Interviewer: This site mixes hydrophobic side chains on helices and strands with charged groups and exposed backbone. How does a binder cover the greasy parts while satisfying the polar ones?

Designer: That is the problem for our nanobody, whose target is a nonstructural protein. The structures are computer models, and every effect on binding is predicted from them rather than measured.

Interviewer: The target sequence is: MKYNLYAIRDFKTTFMSPIIEQSNASAIRNFNHAYLNKDSVMHTHPEDFALYLIGTYNAETGEIIPCTVELIVSASDFTKGE

The starting nanobody is: QVQLVESGGGLVQAGGSLRLSCAASGSISRINIMGWYRQAPGKQRELVATITRKGTIDYADSVKGRFTISRDNAKNTVYLQMNSLKPEDTAVYYCRHRNLIGYEYEDYWGQGTQVTVSS

Folding the sequences together gives this model.
Amino acid sequence: MKYNLYAIRDFKTTFMSPIIEQSNASAIRNFNHAYLNKDSVMHTHPEDFALYLIGTYNAETGEIIPCTVELIVSASDFTKGE
Amino acid sequence: QVQLVESGGGLVQAGGSLRLSCAASGSISRINIMGWYRQAPGKQRELVATITRKGTIDYADSVKGRFTISRDNAKNTVYLQMNSLKPEDTAVYYCRHRNLIGYEYEDYWGQGTQVTVSS
Repeated sequence: MKYNLYAIRDFKTTFMSPIIEQSNASAIRNFNHAYLNKDSVMHTHPEDFALYLIGTYNAETGEIIPCTVELIVSASDFTKGE
Repeated sequence: QVQLVESGGGLVQAGGSLRLSCAASGSISRINIMGWYRQAPGKQRELVATITRKGTIDYADSVKGRFTISRDNAKNTVYLQMNSLKPEDTAVYYCRHRNLIGYEYEDYWGQGTQVTVSS
């Protein structure tokens, strides 16, 4: 089974530890949940955080295939102030 | 359904400037990413720049400092200002619009516009 590899990027520091999700939909939902935590830095400074796709992971072989790093969504995209 | 109309390509001498435009119309979601990709003959399509509706920007390393992406959300239009152009910037430039619907992206691509930089 293949998974997608993501990382949240903090534009004030670095990419955070990679995470595994089955799809963009799962990754975006979980990132949105993290944003909704009102006590987090992601909620208070959403312009500083974005979710990136960084590769794929094959759980049957252990193979990691990196991709060109791709912006998936910014935490600021979840804010209501259009 | 999203339709994309690109404009602004052409022939320019090295060191010159061009500005690309891409106007999106149709069913545009609240969360979307617009951007520019390019493909030179015999090469794979590569990212040039992207911008989210809220202004988060990515650039390819090869264009940082020379190209500027911007957008007008009222017009659903993305722009690429290309300065200090080099012959290696010669490519077909494609506008990309990514609509987030629920948690799934729908991808739309423009027809491409040729940029040719002569030495």

Numbering runs sequentially along each chain, not by an antibody scheme. Each mutant is built on and compared with the reference, the best design so far. What does R30S/Y103S do?

Designer: R30, in CDR1, hydrogen-bonds to the backbone of target D77 and T79, while Y103, in CDR3, lies against A25, I28 and R29 on a target helix. The mutant is predicted to bind more weakly. S30 has no steady contact and S103 reaches only A25, so both serines are probably too short.

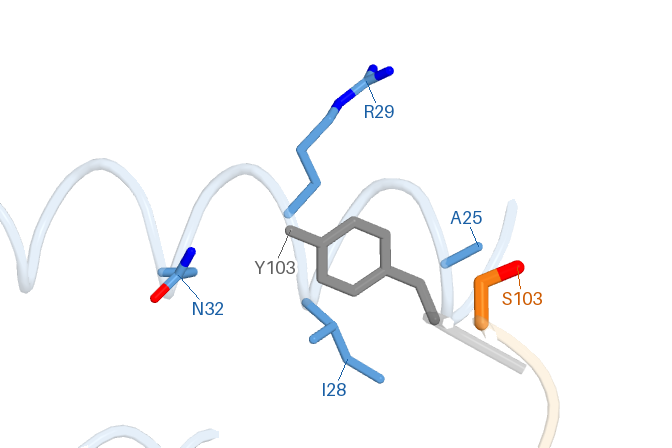
Y103S beside target A25, I28, R29 and N32, with the old side chain gray, the new one orange and target residues blue. Each close-up shows one of several predicted models, with close polar atoms joined by dashes; the text counts only contacts that most of the models share.

Interviewer: And T50I/Y105I?

Designer: T50, in CDR2, grazes target L71. Y105, in CDR3, rests on target I28 and I72 and bonds to the I72 backbone. The modelled interaction gets stronger, and this becomes the reference. I50 packs against L71, and I105 against target N24 and I28. Framework Y37 and CDR2's T52 gain hydrogen bonds to target E70 and D77, respectively. Better hydrophobic fit may outweigh the lost backbone bond, though neither replacement is tested alone.

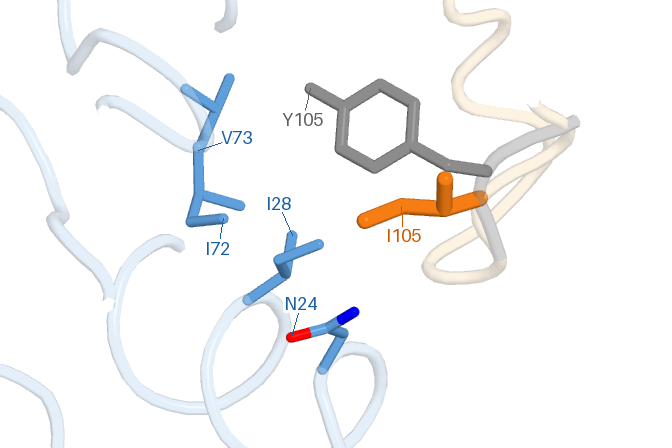
Y105I with target N24, I28, I72 and V73.

Interviewer: What about T56R/Y103D?

Designer: T56, in CDR2, touches target F11 and hydrogen-bonds to target S74. Y103 now also bonds to target N32. This pair is predicted to be deleterious. R56 reaches the backbone of target E47 but gives up S74, and D103 loses I28 and N32. Aspartate might seem suited to the target's R29, yet no salt bridge appears.

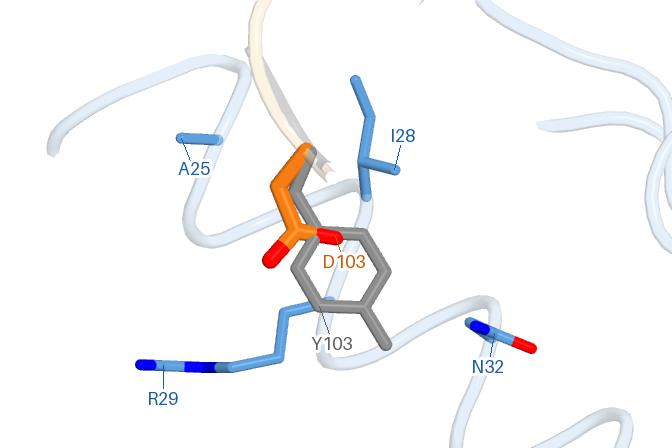
Y103D with target A25, I28, R29 and N32.

Interviewer: How does T52V/L100Y fare?

Designer: The binder's T52 hydrogen-bonds to target D77, and L100, in CDR3, leans on target I28. Predicted binding is much weaker. V52 touches target L71, S74 and D77, but has no hydroxyl to offer the carboxylate. Y100 keeps I28 and bonds to the target's I72 backbone, while binder Y37 and K54 each lose a hydrogen bond. The polar losses plausibly outweigh the added contact.

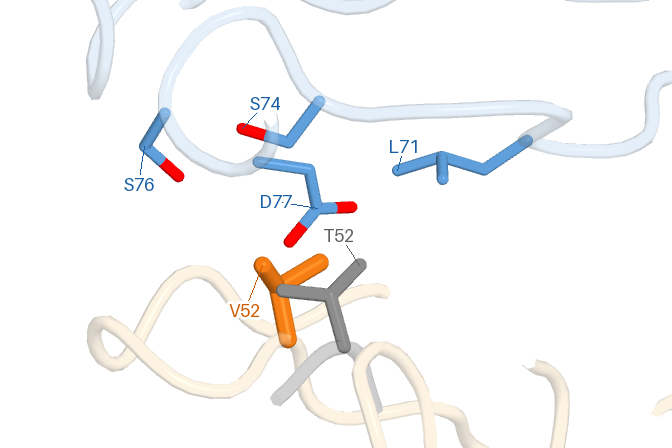
T52V with target L71, S74, S76 and D77.

Interviewer: What happens with K54Y/Y103F?

Designer: K54, in CDR2, lies along target S76 and D77 and hydrogen-bonds to D77, T79 and G81. Y103 covers the helix and bonds to N32. The mutant is predicted to bind worse. Y54 touches target D77 and K80 without those bonds. F103 preserves the ring's packing but cannot bond to N32, suggesting that aromatic surface does not make up for lost polar links.

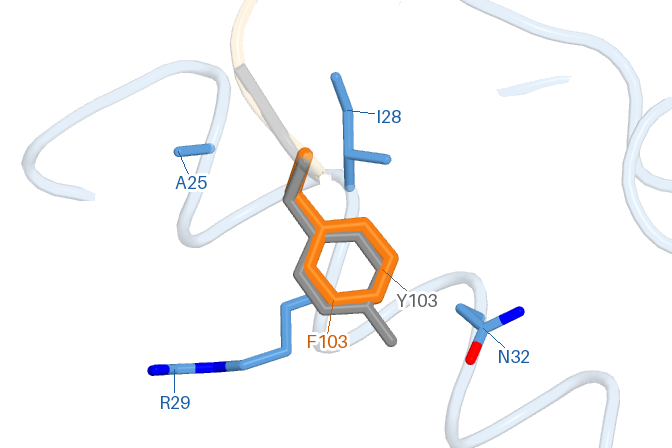
Y103F with target A25, I28, R29 and N32.

Interviewer: Take R30W/R53M.

Designer: R30 bonds to the target's T79 backbone, and R53, in CDR2, forms a salt bridge with target E82. The modelled interaction gets far weaker. W30 settles against target T79 and K80, while M53 only brushes D77. Removing two positive charges near the target's acidic tail is a likely cost, although their shares cannot be separated.

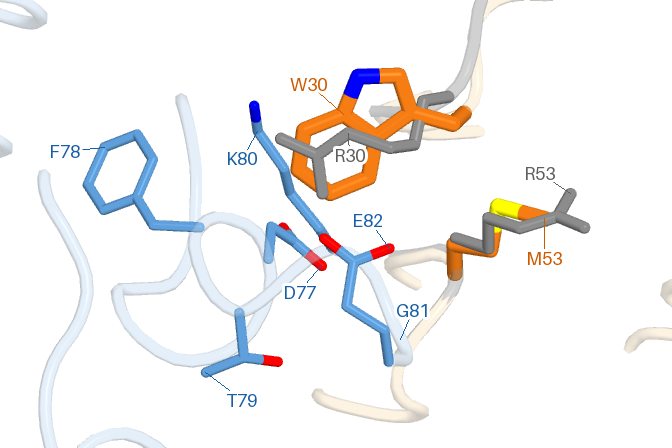
R30W/R53M with target D77, F78, T79, K80, G81 and E82.

Interviewer: And M34R/D107S?

Designer: Neither M34, in CDR1, nor D107, in CDR3, has a steady target contact. The pair is predicted to be beneficial and is carried forward. The new residues make no steady contact either. Elsewhere, R53 gains hydrogen bonds to target D77 and binder T52 meets target L71, while K54 loses some contacts. An indirect effect on loop shape or charge is possible, but the contacts do not settle it.

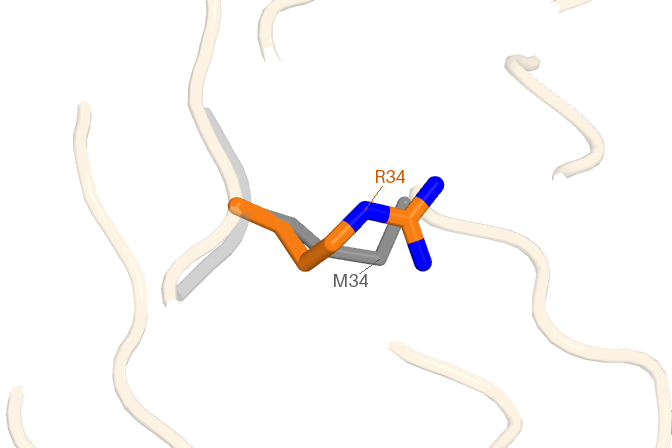
M34R, with no target residue close enough to be drawn.

Interviewer: What does K54N/Y103D do?

Designer: K54 now touches target S76 and hydrogen-bonds to D77 and the E82 backbone, while Y103 keeps its place on the helix. This mutant is predicted to bind much more weakly. N54 retains only S76, and D103 only target A25 and R29. Shortening both side chains probably loosens two separate parts of the interface.

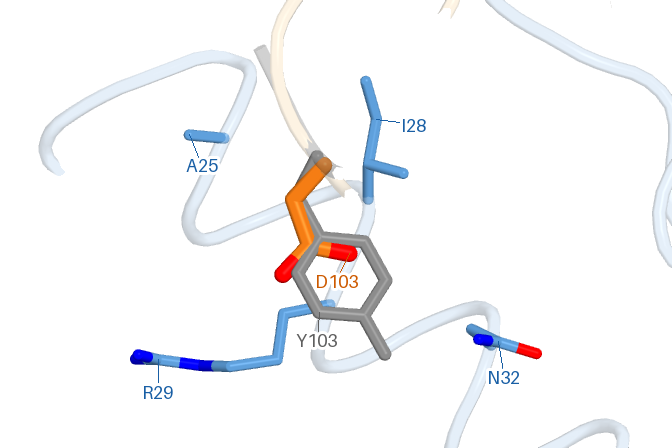
Y103D against target A25, I28, R29 and N32.

Interviewer: How about T56F/Y103Q?

Designer: T56 has its contact with target F11 and bond to S74, and Y103 its helix packing and bond to N32. The prediction is for far worse binding. F56 spreads over target F11, A50, L71 and S74, and Q103 still covers A25, I28 and R29, but both hydrogen bonds vanish. Touching more residues apparently does not compensate.

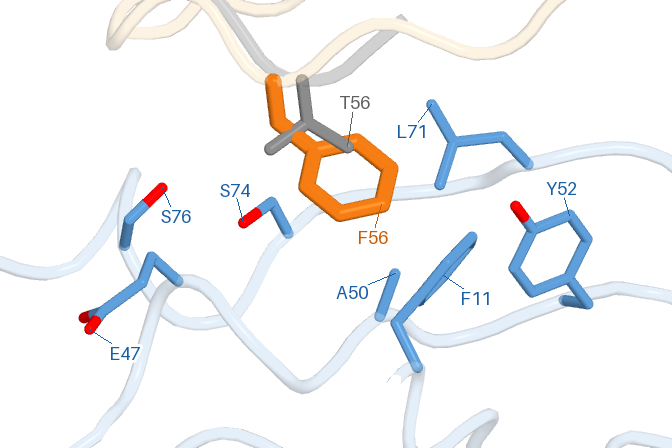
T56F with target F11, E47, A50, Y52, L71, S74 and S76.

Interviewer: What comes of R53G/Y103N?

Designer: In this reference, R53 bonds to the backbone of target D77, T79 and G81, and Y103 spans the helix from A25 to N32. The modelled interaction gets weaker. G53 scarcely reaches D77, and N103 keeps the helix contacts except N32. K54 picks up bonds to target T79, seemingly too little to replace the arginine's network and the ring.

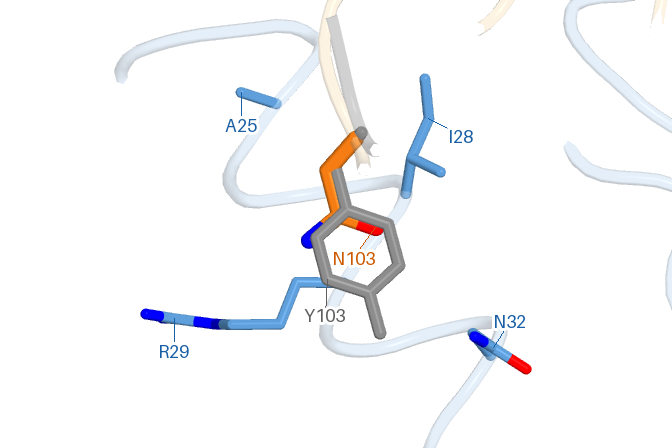
Y103N with target A25, I28, R29 and N32.

Interviewer: And Y103K/I105V?

Designer: Both old residues cover target I28, with I105 also touching N24 and Y103 touching A25, R29 and N32. The pair is predicted to be strongly deleterious. K103 contacts only R29, bringing like charges together, and V105, one carbon shorter, just skims N24 and I28. Repulsion and poorer packing probably both contribute.

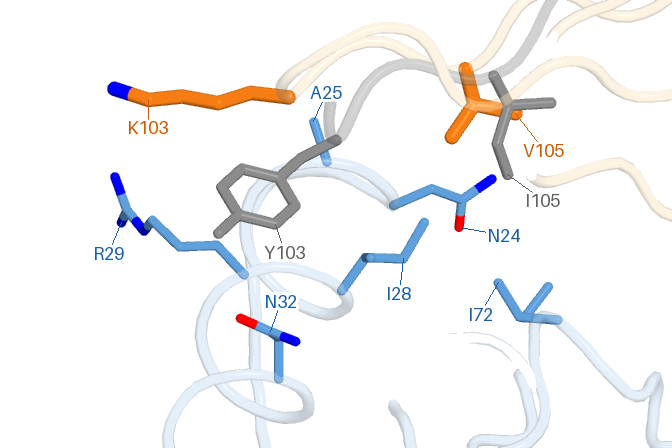
Y103K/I105V with target N24, A25, I28, R29, N32 and I72.

Interviewer: What about Y103P/I105V?

Designer: The same residues are replaced, the tyrosine and isoleucine that sit on the target helix around I28. The mutant is predicted to bind far worse. The model cannot place it reliably, so there are no new contacts to interpret. Proline restricts the backbone and might distort CDR3, but that is conjecture.

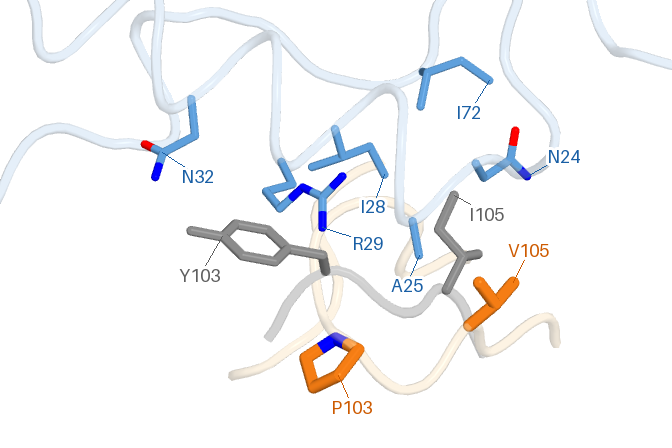
Y103P/I105V laid onto the earlier design's pose, with target N24, A25, I28, R29, N32 and I72.

Interviewer: How does L100F/Y103R turn out?

Designer: L100 touches target I28, beside Y103 with its helix packing and N32 bond. The modelled interaction gets much weaker. Yet F100 adds target I72 and V73, and R103 keeps A25, I28, R29 and the N32 bond. The contacts do not explain this, though a positive charge near R29 or crowding by the new ring could be costly.

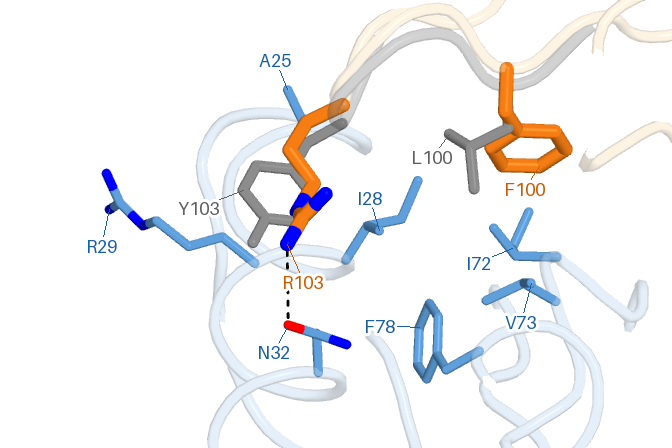
L100F/Y103R with target A25, I28, R29, N32, I72, V73 and F78.

Interviewer: What happens with R30F/D58Q?

Designer: R30 bonds to the target's T79 backbone. D58, in CDR2, forms a salt bridge with target R9 and a hydrogen bond with target Y52. This mutant is predicted to bind more tightly and becomes the reference. F30 only grazes target T79 and G81, but Q58 bonds to the backbone of target V69 and L71 and packs on L71, as T56 now does too. An amide can both donate and accept hydrogen bonds, which may suit this backbone, although Q58 is not tested alone.

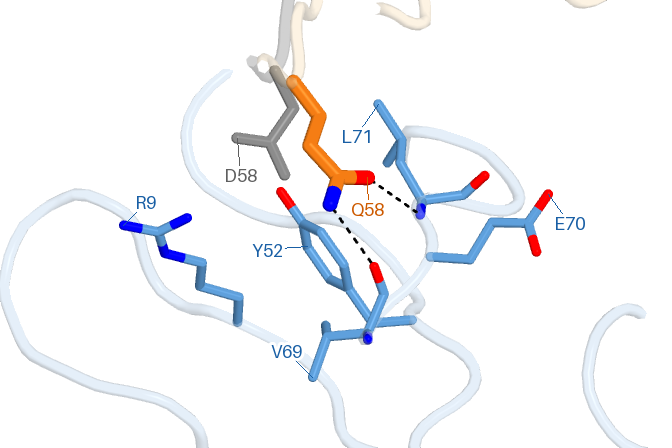
D58Q with target R9, Y52, V69, E70 and L71.

Interviewer: And T56A/Y103D?

Designer: T56 now touches target F11, L71 and S74, still bonding to S74, and Y103 is unchanged on the helix. Binding is predicted to be worse. A56 hardly reaches L71 and S74, while D103 keeps target A25, I28 and R29 but loses N32. Once more, missing hydroxyls and reduced bulk are plausible causes.

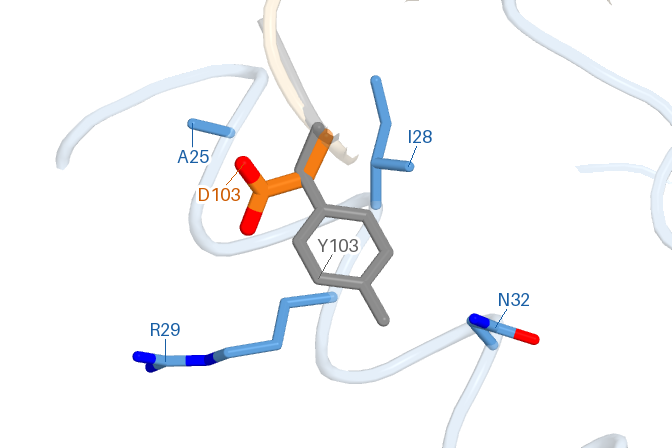
Y103D beside target A25, I28, R29 and N32.

Interviewer: What does L100V/Y103E do?

Designer: L100 and Y103 both rest on target I28, and Y103 extends to A25, R29 and N32. The mutant is predicted to bind far more weakly. V100 makes only glancing contact with I28, and E103 keeps just A25 and R29, without a salt bridge. Uncovering hydrophobic I28 from two sides is the likely problem.

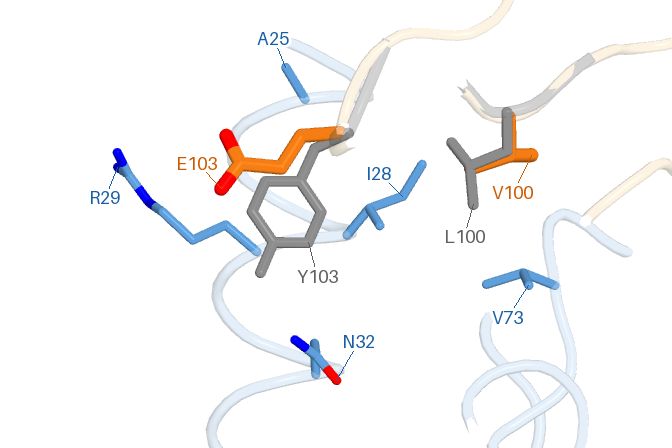
L100V/Y103E with target A25, I28, R29, N32 and V73.

Interviewer: How about I31L/R98H?

Designer: I31, in CDR1, packs against target D77 and F78, and R98, in CDR3, forms a salt bridge with target E70. These replacements are predicted to be deleterious. L31 loses F78, and H98, shorter and mostly uncharged, scarcely meets E70. R53 also lets go of target D77. The lost ion pair and altered shape may both matter.

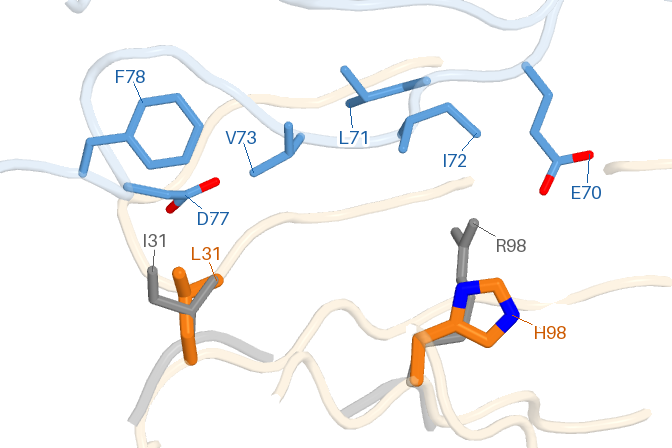
I31L/R98H with target E70, L71, I72, V73, D77 and F78.

Interviewer: Which design is best overall?

Designer: The one carrying R30F/M34R/T50I/D58Q/Y105I/D107S. It is predicted to bind much more tightly than the starting nanobody, and its interface is modelled with confidence.

Its sequence is: QVQLVESGGGLVQAGGSLRLSCAASGSISFINIRGWYRQAPGKQRELVAIITRKGTIQYADSVKGRFTISRDNAKNTVYLQMNSLKPEDTAVYYCRHRNLIGYEIESYWGQGTQVTVSS

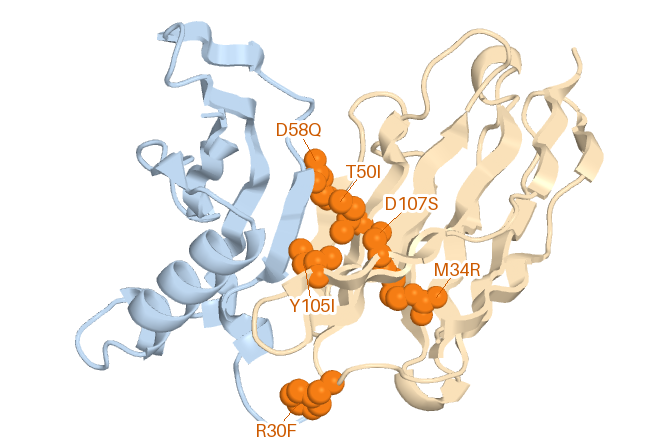
The whole final complex, with the target pale blue, the binder pale orange and side chains that differ from the start as orange spheres.

Interviewer: So what does this target want from a binder?

Designer: On the helix, the predictions favor covering target I28 with binder L100, Y103 and I105, with the tyrosine also bonding to N32. Along the strand, they favor hydrophobic I50 on target L71, the Q58 amide on the backbone, and R96, R98 and Y37 around target E70. Small hydroxyl-bearing side chains suit binder positions 52 and 56, facing target D77 and S74. Around D77 and the target's tail, they favor long, basic R53 and K54, with I31 against target F78.

They argue against shrinking the side chains over I28, placing positive charge beside target R29, or giving up the threonine hydroxyls for hydrophobic contact. Every mutant lacking Y103 is predicted to bind worse, but each carries another replacement too, so these preferences are inferences from pairs.